Editing a minibinder against UNC119A

On protein unc-119 homolog A (UNC119A), the surface covered by this 82-residue minibinder is made of beta strands and their adjoining loops. The strands offer backbone hydrogen bonds, with hydrophobic side chains alongside. All structures and binding effects here are computed, not measured.

Target sequence: LSRGTVMPQGKKTEREHGDKKDIDPNAGRFVRYQFTPAFLRLRQVGATVEFTVGEKPINNFRMIERHYFRDQLLKSFDFEFGFCIPSSKNTCEHIYEFPQLSEDLIREMIIHPYETQSDSFYFVDNKLVMHNKADYSYSGGP

Starting binder: MKISLNIGYVEVSYDPEENELSIIRKSFSIPDDNVKLISGTIGIKLDGKKYKYSAEKNEDGEVIIYIENDDVKFKIIISPLQ

Predicted structure:
């Protein structure tokens, strides 16, 4: 059970001015993943985007995500909803068979932590409105 | 039956019928008044064997996910940066 957030009992916005991290609404925009090496041999990985649209229609909603190892593009997906109906909840799922990586590339990815990176770009009416990032280690644990 | 754990900026769920682990990043919003909730999910299809899974959050705000069976151990650590 988490502390303080699971039981919002009173009012109290002013618990204490903790550090900056306690009030960061963007805590999930940039994350770091540590995986065991076995993850590089999984064959199917997917991405799902879920969003709601308020009272105004969106003429074009799109998300692009790319995965790289150093300068090498490993996987790209382009998720384009296009027109979005007002007052709607939308989900789009892309399931990919992950490209079969060579043994040499797998080895390089394992011994070079955080040099595998992903970028996710979100567009509303063709305007970039959000950019999320992650980097990845595959050397986690033994 | 799907089992879900909500751990701050991440929700982790495992669907034993599909043998699929889902990691949902929940801690951001698009700065646009008309788009209210966005989550990005990584879905990972595991092999045909049943896995045990658990997740926890440590004092540094990292989410740790353990997934294992008799043959394989997967560990995922998700750290918020910035």
């Amino acid at each position: 059970l988490s502390r303080g957030t699971v039981m919002p009992q009173g009012k109290k916005t002013e618990r204490e001015h903790g550090d900056k991290k306690d009030i960061d609404p963007n805590a999930g925009r940039f994350v770091r993943y540590q995986f065991t090496p076995a993850f590089l041999r999984l064959r199917q990985v997917g991405a799902t985007v879920e969003f709601t649209v308020g009272e105004k229609p969106i003429n074009n909603f799109r998300m692009i995500e790319r995965h790289y190892f150093r300068d090498q593009l490993l996987k790209s997906f382009d998720f384009e909803f296009g027109f979005c109906i007002p007052s709607s909840k939308n989900t789009c799922e892309h399931i990919y068979e992950f490209p079969q990586l060579s043994e040499d590339l797998i080895r390089e990815m394992i011994i070079h932590p955080y040099e595998t990176q992903s970028d996710s770009f979100y567009f509303v009416d063709n305007k970039l409105v959000m950019h999320n990032k992650a980097d990845y280690s595959y050397s986690g644990g033994p | 039956m799907k089992i879900s754990l909500n751990i701050g900026y991440v929700e982790v769920s495992y669907d034993p019928e599909e043998n699929e682990l889902s990691i949902i990043r929940k801690s951001f919003s698009i700065p646009d008044d008309n788009v209210k909730l966005i989550s990005g999910t990584i879905g990972i299809k595991l092999d045909g064997k049943k896995y045990k899974y658990s997740a926890e959050k440590n004092e540094d705000g990292e989410v740790i996910i353990y997934i294992e069976n008799d043959d394989v151990k997967f560990k995922i650590i998700i750290s918020p940066l910035q």

One binder strand, around K36 to K45, pairs with the target from T52 back to Q44. Another stretch, K75 to L81, follows the target from T36 back to F30. Each candidate edits the baseline, the best design so far, and is compared with it.

The first candidate is F28W, at a loop residue that grazes the target's R29 and M130. Predicted binding stays put, and so does the baseline. W28 forms a backbone hydrogen bond with target P25, apparently to little benefit.

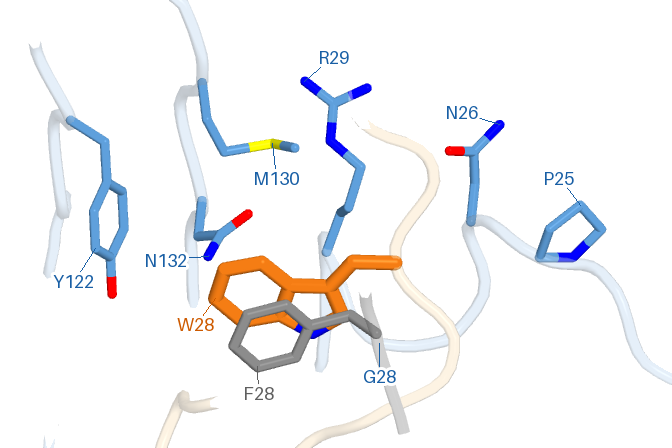
F28W near target P25, R29 and M130, with the old side chain gray, the new one orange and target residues blue. Dashes in these pictures mark polar contacts in a single prediction; a bond that most other predictions lack is treated as absent in the text.

K73F replaces a strand lysine whose backbone hydrogen-bonds to target T36. In the model it appears neutral, and it is not kept. The binder shifts, and F73 only brushes target T36 and P142, so the ring probably finds little to pack against.

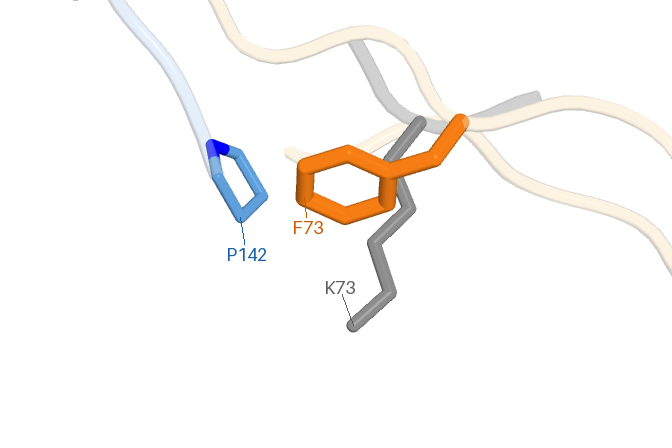
K73F beside target P142.

T41S/G43Y changes two strand residues that pair with target T48 and G46. Computed binding moves neither up nor down, and the baseline stands. Both backbone pairings survive a shift in pose, and Y43 lies across target G46, A47 and T48. Hydrogen bonds lost by binder R25 may offset that packing.

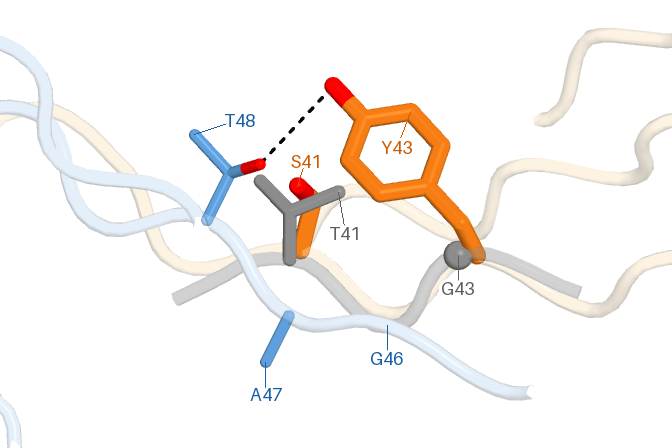
T41S/G43Y with target G46, A47 and T48.

I44V/I78Y alters two strand isoleucines: I44 rests on target F39 and L42, and I78 on target V31 and Y33. The modelled complex seems far more loosely bound, and the pair is dropped. There is no reliable pose to read contacts from. Shrinking one hydrophobic side chain while enlarging another may spoil the fit.

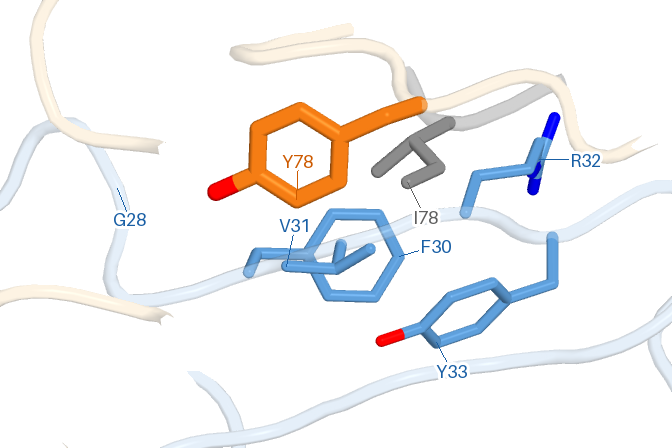
I78Y near target V31, R32 and Y33.

V35D puts an acid in place of a strand valine that lightly touches target F51, T52, I58 and V124. The prediction is a large loss, so valine stays. The binder cannot be placed with confidence, plausibly because burying a charge among mostly nonpolar neighbors is costly.

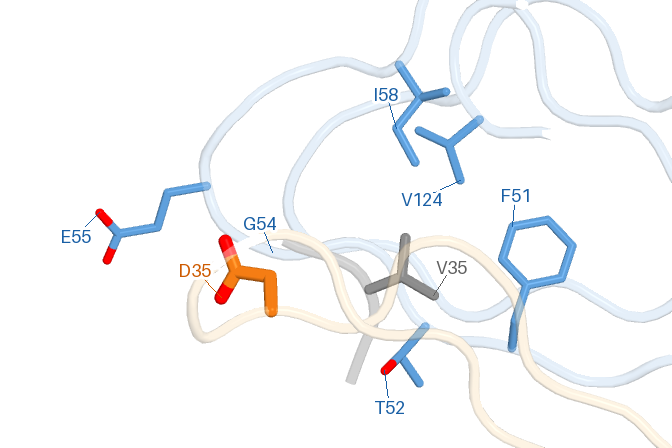
V35D laid onto the earlier pose, near target F51, I58 and V124.

In N34Q/I76N, the original loop asparagine hydrogen-bonds to the backbone of target G54, E55 and K56, while the strand isoleucine sits against target F35 and F39. Predicted engagement is greatly reduced, and neither edit is kept. No trustworthy pose emerges. Glutamine may be too long for the loop's hydrogen bonds, or asparagine too polar for the aromatic patch.

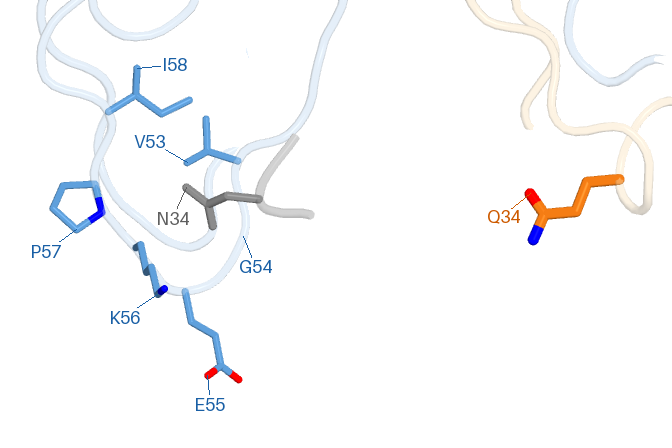
N34Q laid onto the earlier pose, beside target G54, E55 and K56.

S27A/L37I edits a loop serine that skims target G28 and a strand leucine paired with the backbone of target T52. Predicted binding holds level, leaving the baseline unchanged. In a shifted pose, A27 grazes target P25 and I37 meets target F61 and Y122, with no evident payoff.

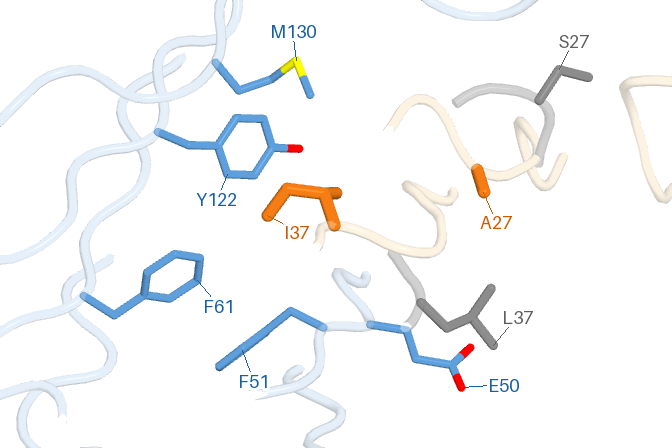
S27A/L37I with the old binder laid onto the new pose, near target F61, Y122 and M130.

L37I/V72N combines the same leucine edit with a change to a strand valine that just reaches target A38. In the model this appears to boost binding, and both edits enter the baseline. I37 presses against target Y122 and M130, while N72 has no lasting contact. The branched side chain may suit that hydrophobic patch, but L37I brought no gain alongside S27A, so it cannot take sole credit.

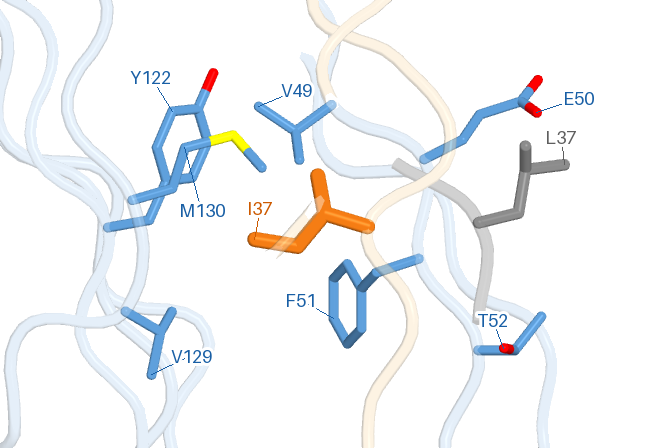
L37I among target F51, Y122 and M130.

R25I removes a strand arginine that leans on target V31 and hydrogen-bonds to the backbone of target G28, R29 and K133. Computed binding moves upward, and the edit is carried forward. The binder resettles with I25 and Y9 against target R29, and I38 against target K89. The long hydrocarbon stem of R29 can support nonpolar packing, and the new fit may outweigh the lost hydrogen bonds.

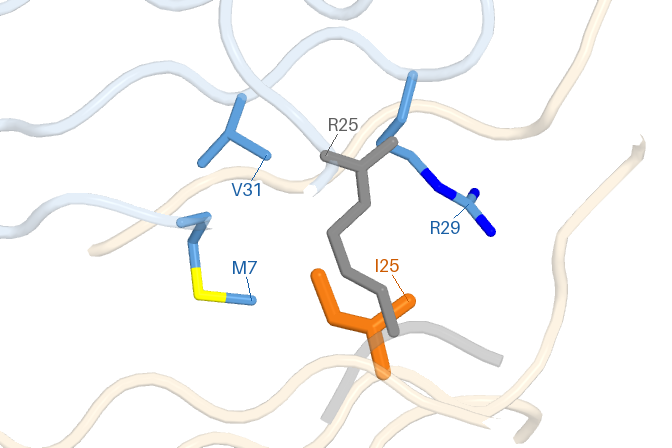
R25I with the old binder laid onto the new pose, near target M7, R29 and V31.

T41N/I42T changes strand neighbors: T41 pairs with target T48, and I42 touches target M7. The modelled complex seems more loosely bound, so the pair is set aside. N41 adds hydrogen bonds to target T48, but T42 only skims target Y33 and G46. Lost hydrophobic contact may cost more than those bonds return.

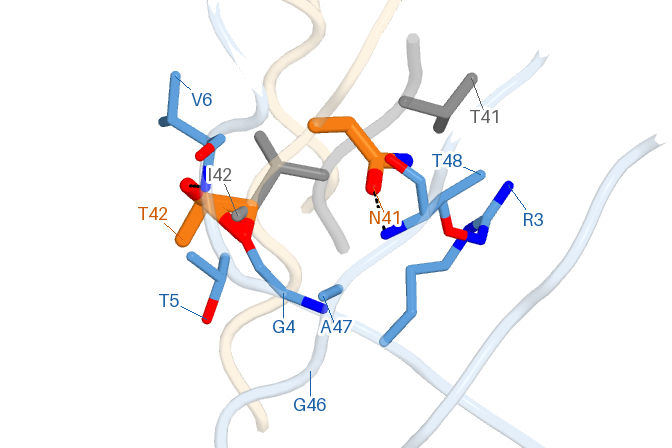
T41N/I42T near target G46, A47 and T48.

V35L enlarges the valine, which now nestles against target I58 and V124. The result is a predicted loss, and valine stays again. Leucine keeps those neighbors and also reaches target F51 and F61, so the contacts do not explain the drop. Crowding is one possibility.

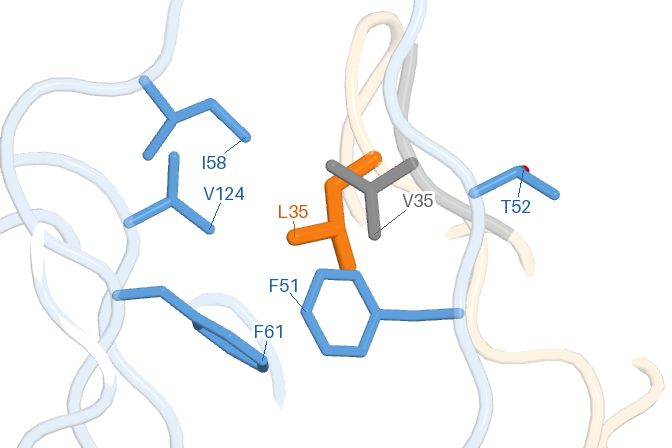
V35L among target F51, I58, F61 and V124.

I37A/I42L replaces strand isoleucines that contact target M130 and M7, respectively. Predicted engagement is reduced, and the baseline holds. A37 makes only a backbone pairing with target T52, and L42 has glancing contacts. As the pose shifts, binder V35 leaves target I58 and V124, suggesting that the strand sits less snugly.

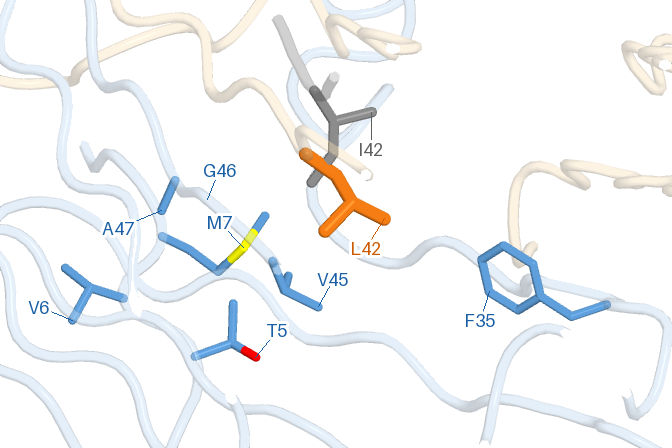
I42L near target M7, F35 and V45.

L46K/N72G changes a loop leucine with no stable target contact and a strand asparagine that now brushes target T36. Predicted binding goes down sharply, and both edits are discarded. The binder moves, K46 grazes target Q44, and G72 finds no steady partner. These contacts explain little, though glycine's flexibility could weaken the binder's own strand.

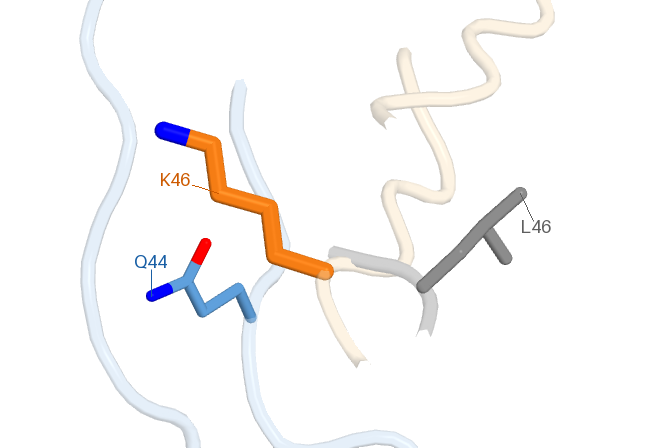
L46K with the old binder laid onto the new pose, beside target Q44.

D32R/F74M edits a loop aspartate at the fringe of target V124 and V129, and a strand phenylalanine against target F35 and F39. The pair appears to strengthen computed binding and joins the baseline. R32 rests on target V129, while M74 keeps both aromatic neighbors and adds target T36. Binder D33 also gains a salt bridge to target K127. A better seated loop, methionine's adaptable shape or both could be responsible.

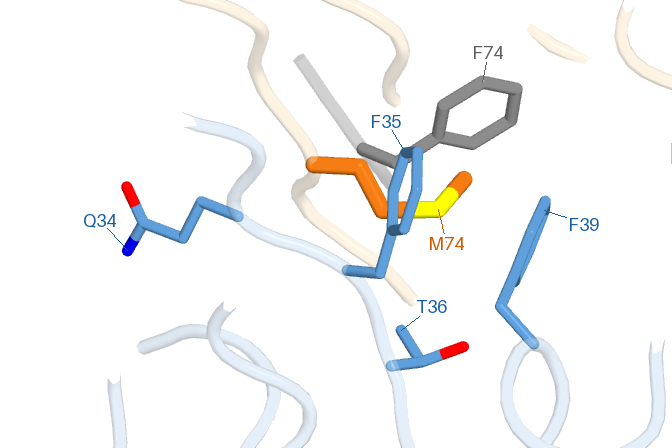
F74M beside target F35, T36 and F39.

S27L/K75I replaces the loop serine, now lightly touching target R29, and a strand lysine that pairs with and lies against target Q34. Modelled binding moves far downward, and the candidate is dropped. L27 has no steady contact, I75 pairs with target T36 instead, and binder Y9 and I25 lose target R29. The strand may have slipped out of its preferred alignment.

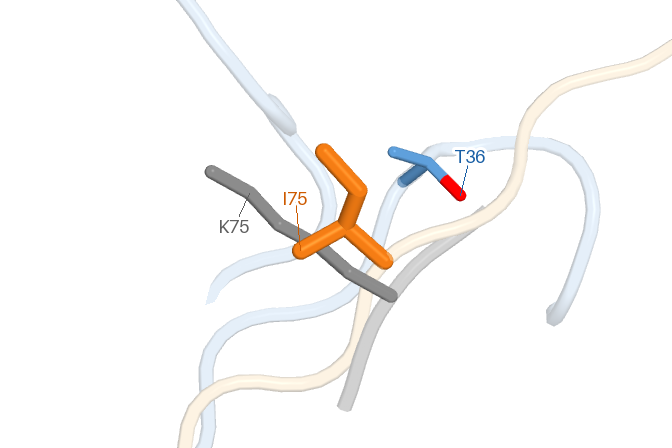
K75I with the old binder laid onto the new pose, beside target T36.

K75I/L81P makes the same lysine edit and replaces a loop leucine resting on target G28 and R29. The predicted complex seems more loosely bound, so the baseline stands. I75 stays with target Q34, P81 retains only target R29, and binder N72 and M74 lose their packing against target T36. Proline's rigidity may contribute, but the two edits cannot be separated.

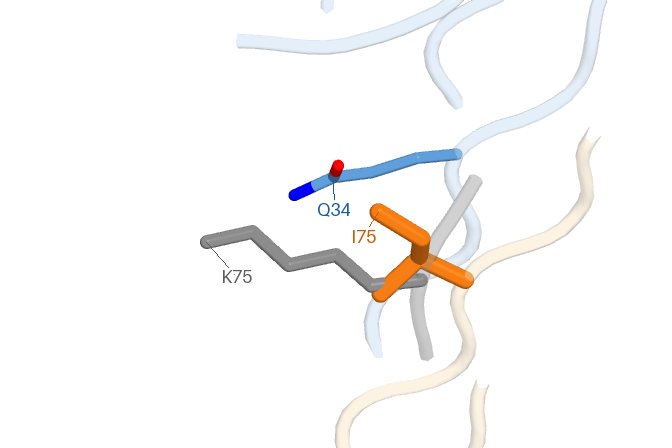
K75I beside target Q34.

The best design overall carries R25I/D32R/L37I/V72N/F74M. It is predicted to bind far better than the starting binder, with a confidently modelled interface.

Final binder: MKISLNIGYVEVSYDPEENELSIIIKSFSIPRDNVKIISGTIGIKLDGKKYKYSAEKNEDGEVIIYIENDDNKMKIIISPLQ

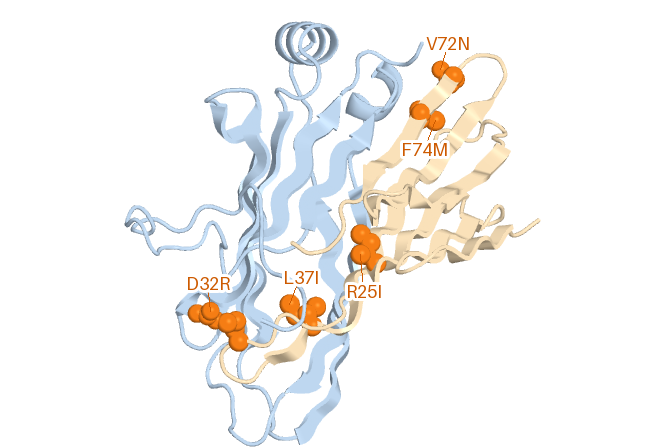
The whole final complex, with the target pale blue, the binder pale orange and side chains that differ from the start as orange spheres.

The predictions favor a binder that pairs backbone to backbone with both target strands. Binder K36, I38, S39, T41 and G43 follow the target from T52 to G46, while binder K75, I77 and S79 meet target Q34, R32 and F30. Hydrophobic side chains of moderate size fill in around them: valine at 35 against target F51, I58, F61 and V124, isoleucine at 37 against target Y122 and M130, and binder M74, I76 and I78 along target F39, F35, Y33 and V31. Isoleucine at 25, against target R29, is the only edit to give a predicted gain on its own. The favored loop is polar, with R32 on target V129, D33 bridging to target K127 and N34 holding the target backbone from G54 to K56.

The predictions disfavor an acid or a larger leucine at binder position 35, and do not reward the aromatics tried at 28, 43 and 73. With less certainty, because the edits came in pairs, they also argue against polar residues at 42 and 76, alanine at 37, glycine at 72, isoleucine at 75 and tyrosine at 78.